Fitting a minibinder to a cytochrome c domain-containing protein

A proline sits exposed on a helix of the target, a cytochrome c domain-containing protein from Sphingomonadaceae, its nonpolar ring flanked by acidic residues. A 92-residue minibinder is modelled against this surface. Every structure and outcome here comes from prediction, and none has been measured.

Target sequence: MAHQASRAYKLQLSDAGMQLFLNDHCRLCHLVGDLLSYGSTLFVAVHLLHLCPGEEMANALLDPELHQLGGRKIRHVGTSRILSDLVQSIAAEIETAGVIYSSPQVWKIFLAALLHMRDAEDVLILRSYHLMLDKIKRSAR

Starting binder: HPSPAERLFRRYRARYQARGARGDAAALAFFAELRRARHRARYRGETEEYERLVRRFKGLIYEAVKAEARRQGIEEMEGMSLDDYIRRFPRF

Backbone model:
């Protein structure tokens, strides 16, 4: 069975977007007690967003602050097939909810997820991290 | 398929969001308030503020959407009050 190739996503962030990402990442590392990849933070954020109904996810993408968080600072963040599948599920659920009429942009999904993670409870963040580990173990079989 | 009136609602919502994306302070502040209220609804069960803000937003664009529907001959909105509009288009 062929392994999914490693991928990286080019996040383009403003100073505020960088601070948001770094704050979420540091928080996750502290909760876990370990040095984690930036991709782990992105997965946890996206998974937390996916816990919301499609209408709420769509409303998160309508937030114009996302344009304030995007910018010119580049971070290449490792992704995975599991993360890509999750992003595609989010996009499909948003389209089905009927709140917005265009296909959701991936950069908006990531930034909305990071905003969502900032306000999430510690227990939900840790639960999402452990689910990530379980999904990785299952896909490696 | 969304109705013609629903398509108009989505268009005017998108125009207001685009104002915020271009830096309009009132639009940015409203969506920030909406985001905070949504989080309180989800994590604390406090839904009233979120529902009030959604209603306020629909009221903000209601007259423009209704006027445009009349200009385009879309009869779907004829005689609609704001309350009828909110019931007919419950999604944000």
């Amino acid at each position: 069975m062929a392994h999914q190739a490693s991928r990286a996503y080019k996040l383009q962030l403003s100073d505020a977007g960088m601070q948001l990402f770094l704050n979420d990442h540091c928080r996750l590392c502290h909760l876990v007690g370990d040095l984690l990849s930036y991709g782990s933070t992105l997965f946890v954020a996206v998974h937390l967003l996916h816990l919301c109904p499609g209408e709420e996810m769509a409303n998160a993408l309508l937030d114009p602050e996302l344009h304030q968080l995007g910018g010119r600072k580049i971070r290449h963040v490792g992704t995975s097939r599991i993360l890509s599948d999750l992003v595609q599920s989010i996009a499909a659920e948003i389209e089905t909810a009927g709140v917005i009429y265009s296909s959701p942009q991936v950069w908006k999904i990531f930034l909305a997820a990071l905003l969502h993670m900032r306000d999430a409870e510690d227990v939900l963040i840790l639960r999402s991290y452990h689910l990530m580990l379980d999904k990785i173990k299952r896909s490696a079989r | 398929h969304p109705s013609p009136a629903e398509r108009l609602f989505r268009r005017y919502r998108a125009r207001y969001q685009a104002r915020g994306a271009r830096g309009d302070a009132a639009a940015l502040a409203f969506f920030a308030e909406l985001r905070r209220a949504r989080h309180r609804a989800r994590y604390r069960g406090e839904t009233e503020e979120y529902e009030r803000l959604v209603r306020r937003f629909k009221g903000l664009i209601y007259e423009a959407v209704k006027a445009e529907a009349r200009r385009q001959g879309i009869e779907e909105m004829e005689g609609m009050s704001l309350d009828d509009y909110i019931r007919r288009f419950p999604r944000f």

Each variant carries mutations in the binder and is compared with the parent sequence, the best design so far.

We begin with A to D at position 14, in the first helix, where alanine has no steady target contact. After this mutation, the binder is predicted to hold the target more tightly, and it becomes the parent sequence. The aspartate has no steady partner either, so contacts do not explain the gain.

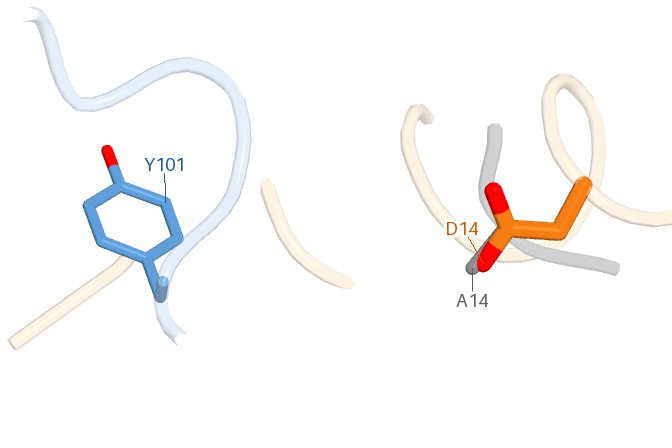
A to D at position 14, with the old side chain gray, the new one orange and target Y101 blue. Throughout, dashed lines are the polar contacts of just the one model drawn; the text follows the consensus of the predictions, so the two can differ.

Next comes F to L at position 31, in the second helix, where the ring rests on that proline, target P64. Against the parent sequence, this variant loses heavily on predicted affinity. No reliable binding arrangement emerges, suggesting that leucine cannot replace a flat aromatic face against proline.

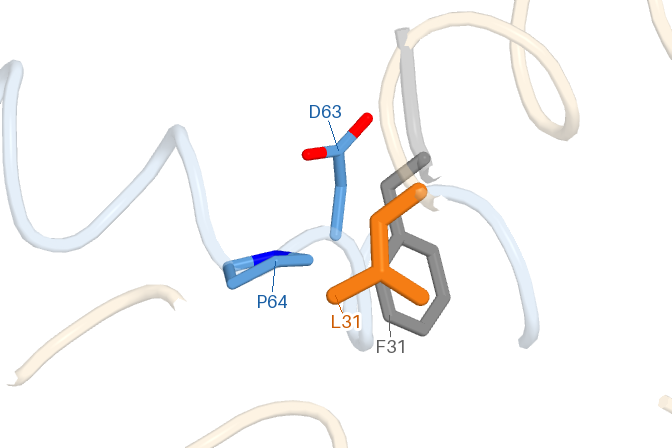
F to L at position 31, overlaid on the parent pose beside target D63 and P64.

Q to F at position 17 replaces a glutamine that touches target L62 and P64 and hydrogen-bonds to the L62 backbone. This variant is predicted to bind more weakly than the parent sequence. Phenylalanine keeps only the packing against L62 and may be too bulky here.

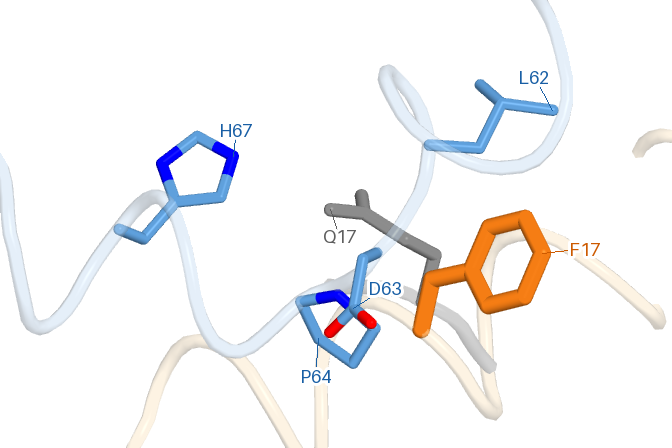
Q to F at position 17, with target L62, D63, P64 and H67.

Now pair Q to V at position 17 with R to Q at position 91, in the binder's tail, where arginine touches target E55, G98 and V99. Once both are introduced, the design becomes a tighter binder in the model, and both carry forward. Valine fits against target L62 and P64, while the new glutamine keeps E55 and V99 and hydrogen-bonds to the target's A97 backbone. Either mutation could be responsible.

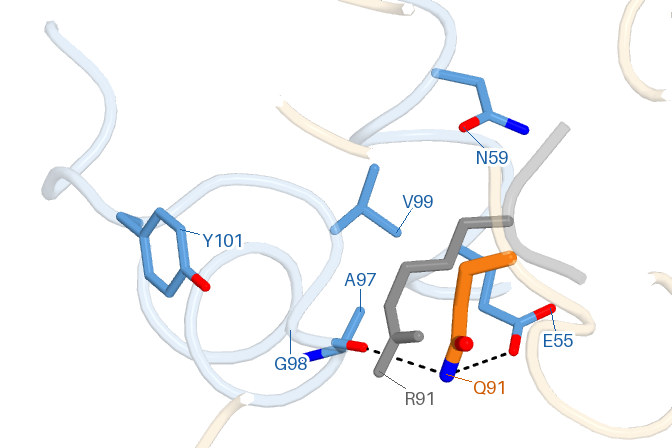
R to Q at position 91, with target E55, A97, G98 and V99.

G to D at position 20 adds a side chain where glycine just grazes target P64 and Q68. Afterward, the binder is expected to hold on far more loosely than the parent sequence. It cannot be placed with confidence, perhaps because this close approach leaves no room for a carboxylate.

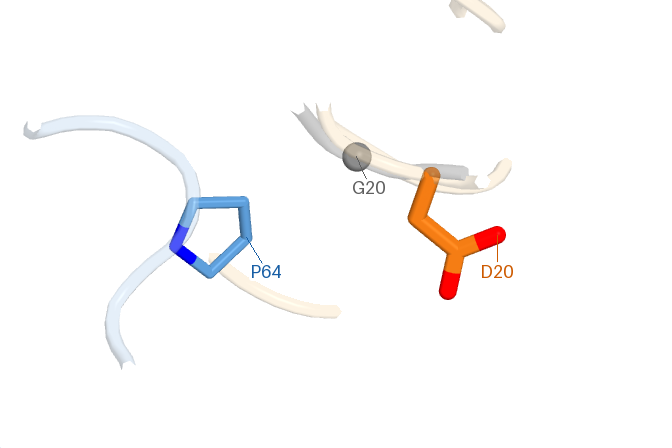
G to D at position 20, beside target P64.

V to L at position 17 lengthens the side chain lying against target L62 and P64. Against the parent sequence, the variant loses on computed affinity. Leucine reaches the same residues, but binder R13 loses its hydrogen bond to the target's V99 backbone. The extra length may nudge neighbors out of place.

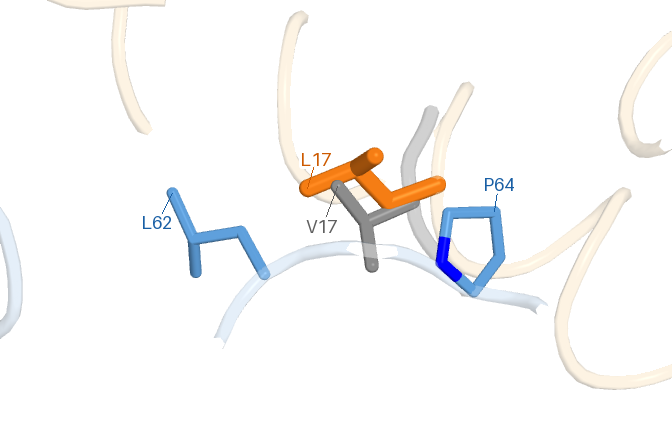
V to L at position 17, with target L62 and P64.

F to L at position 31 returns in the current parent sequence, whose ring touches target D63 as well as P64. The variant is expected to show much weaker binding. Again there is no dependable pose, consistent with a need for the ring.

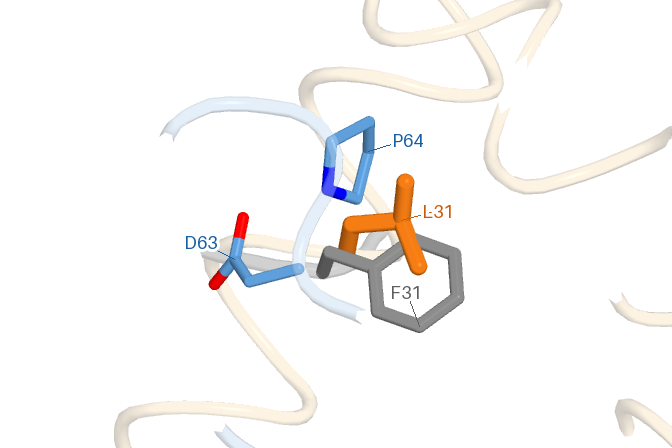
F to L at position 31, superimposed on the parent pose near target D63 and P64.

R to Q at position 13 removes an arginine that leans on target L62 and hydrogen-bonds to the V99 backbone. With it, the design becomes a tighter predicted binder and the new parent sequence. Glutamine makes no steady contact, but hydrogen bonds appear from the binder's G20 backbone to target Q68 and from binder H39 to the target's D119 backbone. Other contacts lapse, so the benefit may lie in how the whole interface settles.

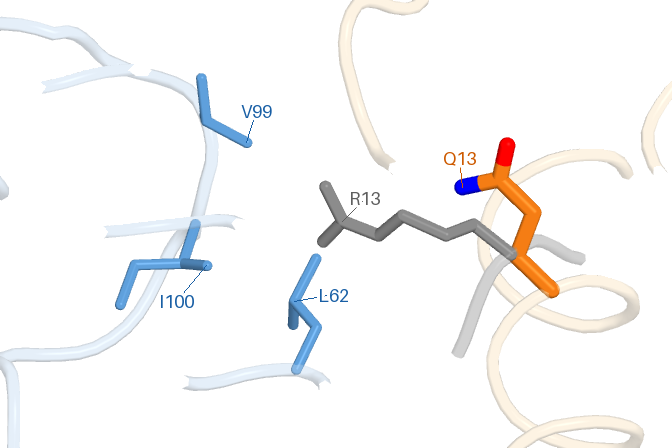
R to Q at position 13, with target L62, V99 and I100.

Consider L to Y at position 28 together with R to Q at position 35. The leucine touches target P64 and Q68; the arginine lies against target L115 and forms salt bridges with D63 and D119. After these mutations, the modelled binder holds on far more loosely than the parent sequence. Its placement is uncertain, and either lost charge or tyrosine's bulk could be the cause.

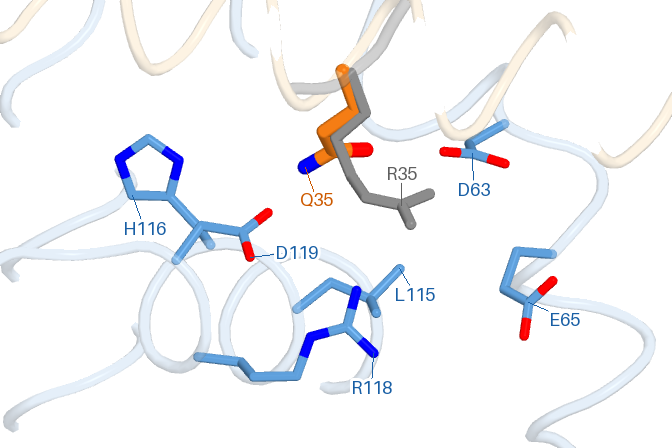
R to Q at position 35, overlaid on the parent pose with target D63, L115 and D119.

R to N at position 35 alters the same salt-bridging arginine, alongside Q to Y at position 91. That glutamine touches target L62 and hydrogen-bonds to Y101 and the V99 backbone. Against the parent sequence, the pair loses substantially on predicted affinity. No trustworthy complex results. Short, neutral asparagine cannot form salt bridges, though the tail mutation may also contribute.

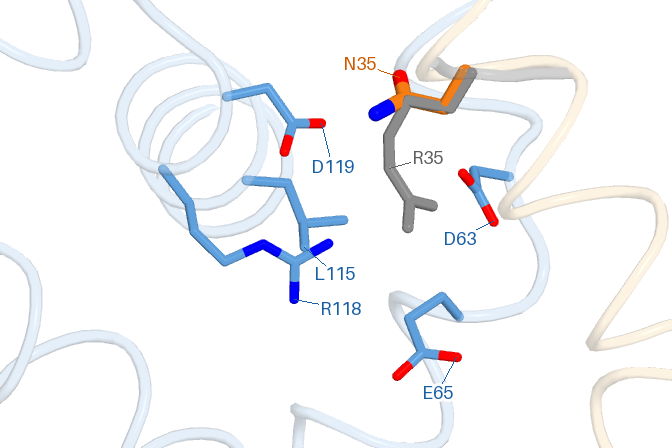
R to N at position 35, set on the parent pose with target D63, E65 and D119.

V to N at position 17 puts an amide where valine meets target P64. This variant is predicted to bind much more weakly than the parent sequence. Asparagine only brushes target L62 and P64, and binder L28 leaves the proline. Taken with phenylalanine and leucine, this suggests a site for something both compact and nonpolar.

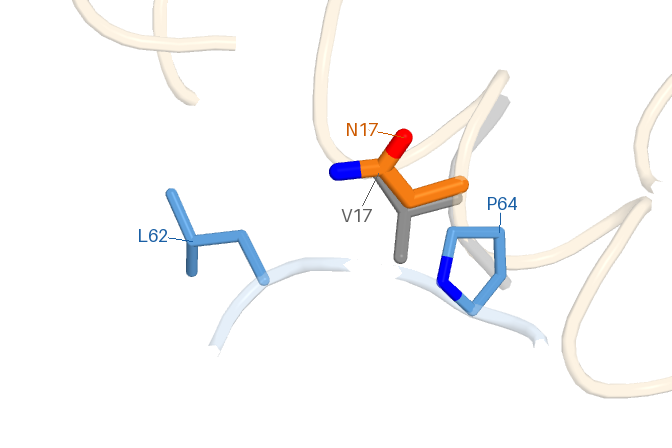
V to N at position 17, with target L62 and P64.

F to L at position 92 changes the terminal residue, which rests on target L62 and hydrogen-bonds through its backbone to target N59. Once leucine is introduced, the design becomes a far weaker binder in the prediction. Leucine touches both residues, but the backbone hydrogen bonds to N59 from binder positions 90 and 92 disappear. The ring may help seat the tail.

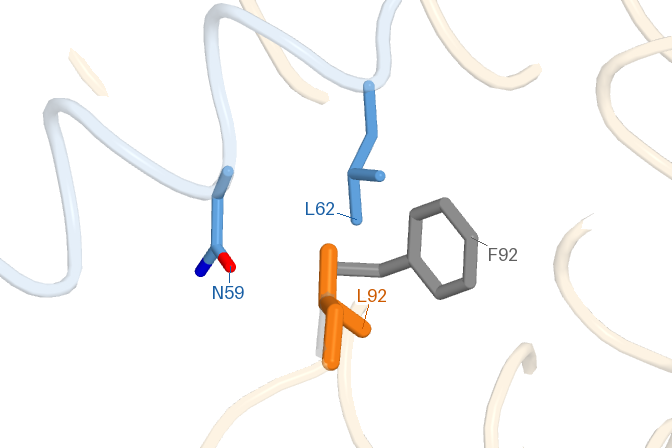
F to L at position 92, with target N59 and L62.

R to P at position 22 replaces a first-helix arginine that skims target Q68. After this mutation, the binder is predicted to grip far more loosely than the parent sequence. The new proline has no steady contact, the pose shifts, and binder G20 and A21 lose contacts with target Q68 and H67, respectively. Lacking a backbone NH, proline probably distorts the helix.

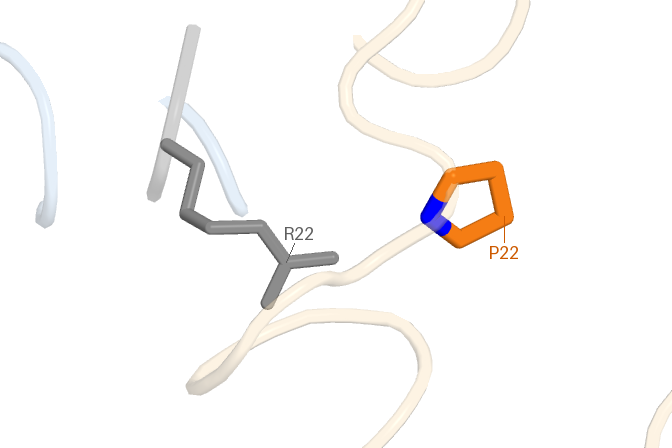
R to P at position 22, with the parent binder overlaid on the variant's pose.

R to K at position 10 comes with R to A at position 22. The former arginine lies against target Y101 and hydrogen-bonds to it; the latter skims target Q68. Against the parent sequence, this variant loses by a wide margin on computed affinity. Alanine still grazes Q68 and lysine still touches Y101, but binder positions 10 and 91 both stop hydrogen-bonding to that tyrosine. This may explain the drop, although neither mutation is tested alone.

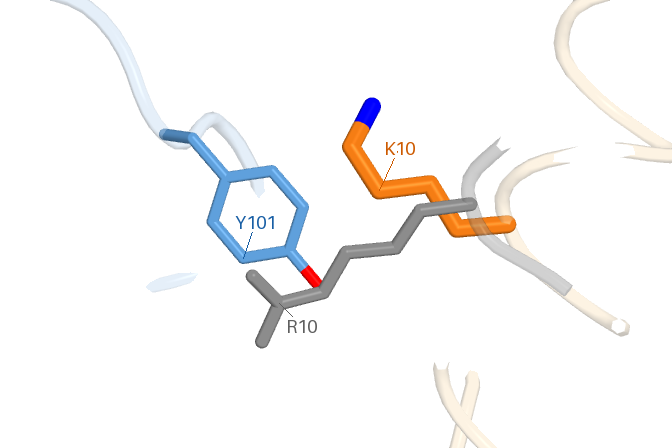
R to K at position 10, beside target Y101.

Take H to K at position 39 with P to K at position 90. The histidine touches target D119 and A120, bonding to the D119 backbone, while the proline sits against target E55 and V99. The variant is expected to bind more weakly than the parent sequence. Binder K39 bonds to the target's H116 backbone instead, K90 misses V99, and binder R35 loses its bridge to D119. Either lysine could account for the cost.

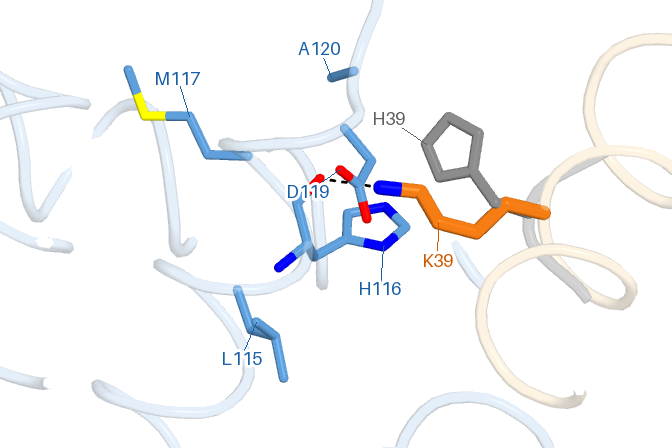
H to K at position 39, with target H116, D119 and A120.

F to Y at position 31 and R to K at position 35 change the ring on target P64 and the charged group bridging target D63 and D119. Once both are introduced, the design becomes a much weaker predicted binder. With no reliable pose, we can only infer that the added hydroxyl, the shorter cation or both fit poorly.

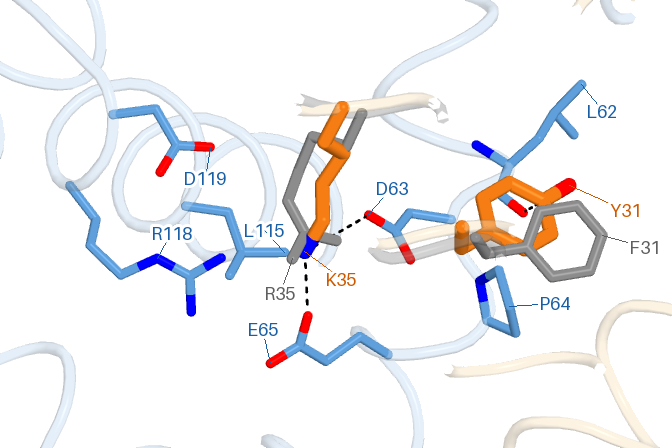
F to Y at position 31 and R to K at position 35, with target D63, P64 and D119.

R to K at position 42 swaps a second-helix arginine that lies on target P53 and pairs with target E56. Afterward, the binder is expected to hold on far more loosely than the parent sequence. The model finds no convincing placement, so charge alone seems insufficient; arginine's reach and flat, hydrogen-bonding head may matter.

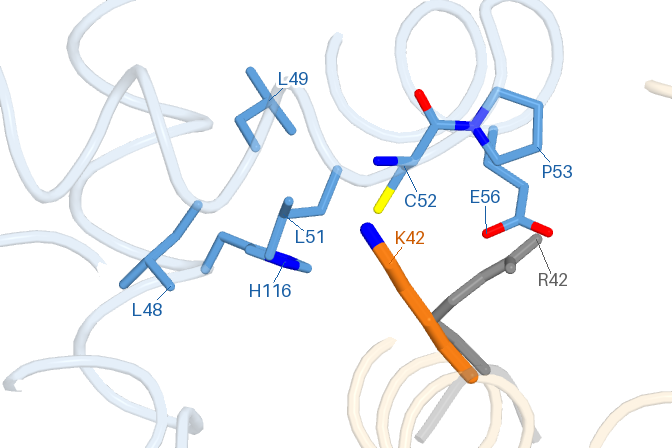
R to K at position 42, overlaid on the parent pose with target C52, P53 and E56.

A to G at position 21 trims an alanine that touches target H67 and hydrogen-bonds through its backbone to target Q68. Against the parent sequence, the variant loses sharply on modelled affinity. Glycine makes only glancing contact with target P64, H67 and Q68. Removing the methyl group probably costs both packing and helix stability.

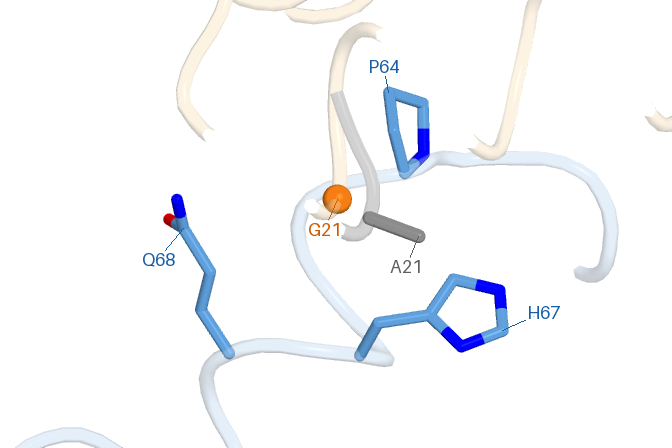
A to G at position 21, with target P64, H67 and Q68.

The best design overall combines R to Q at position 13, A to D at position 14, Q to V at position 17 and R to Q at position 91. It is predicted to bind far better than the start, with a confidently modelled interface.

Final binder: HPSPAERLFRRYQDRYVARGARGDAAALAFFAELRRARHRARYRGETEEYERLVRRFKGLIYEAVKAEARRQGIEEMEGMSLDDYIRRFPQF

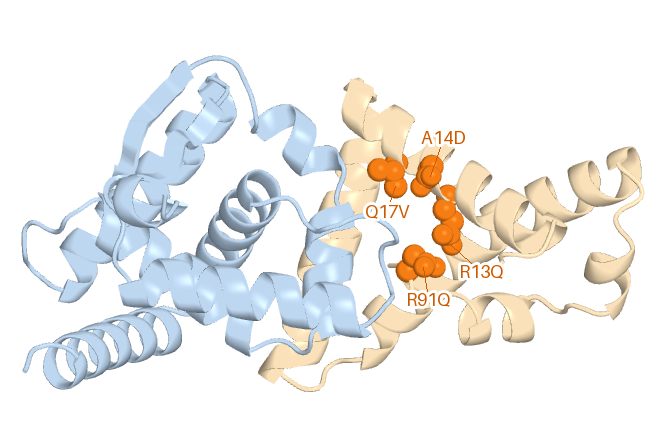
The final complex, with the target pale blue, the binder pale orange and the mutated side chains as orange spheres.

The predictions favor a close nonpolar fit around target P64, supplied by the binder's aromatic F31, compact V17 and L28, with small G20 and A21 beside target H67 and Q68. They favor arginine at binder position 42, facing target E56, and probably at 35, facing target D63 and D119, though 35 is never mutated alone. Binder H39 and Y43 cover the region around target H116 and D119. Binder R10 and the tail of P90, Q91 and aromatic F92 add hydrogen bonds and packing across target N59, L62, V99 and Y101, while glutamine at binder position 13 and aspartate at 14 help without steady contact.

In the binder, the predictions argue against leucine at 31 or 92, bulky or polar residues at 17, aspartate at 20, glycine at 21 and proline at 22, and against assuming that lysine can stand in for an interface arginine.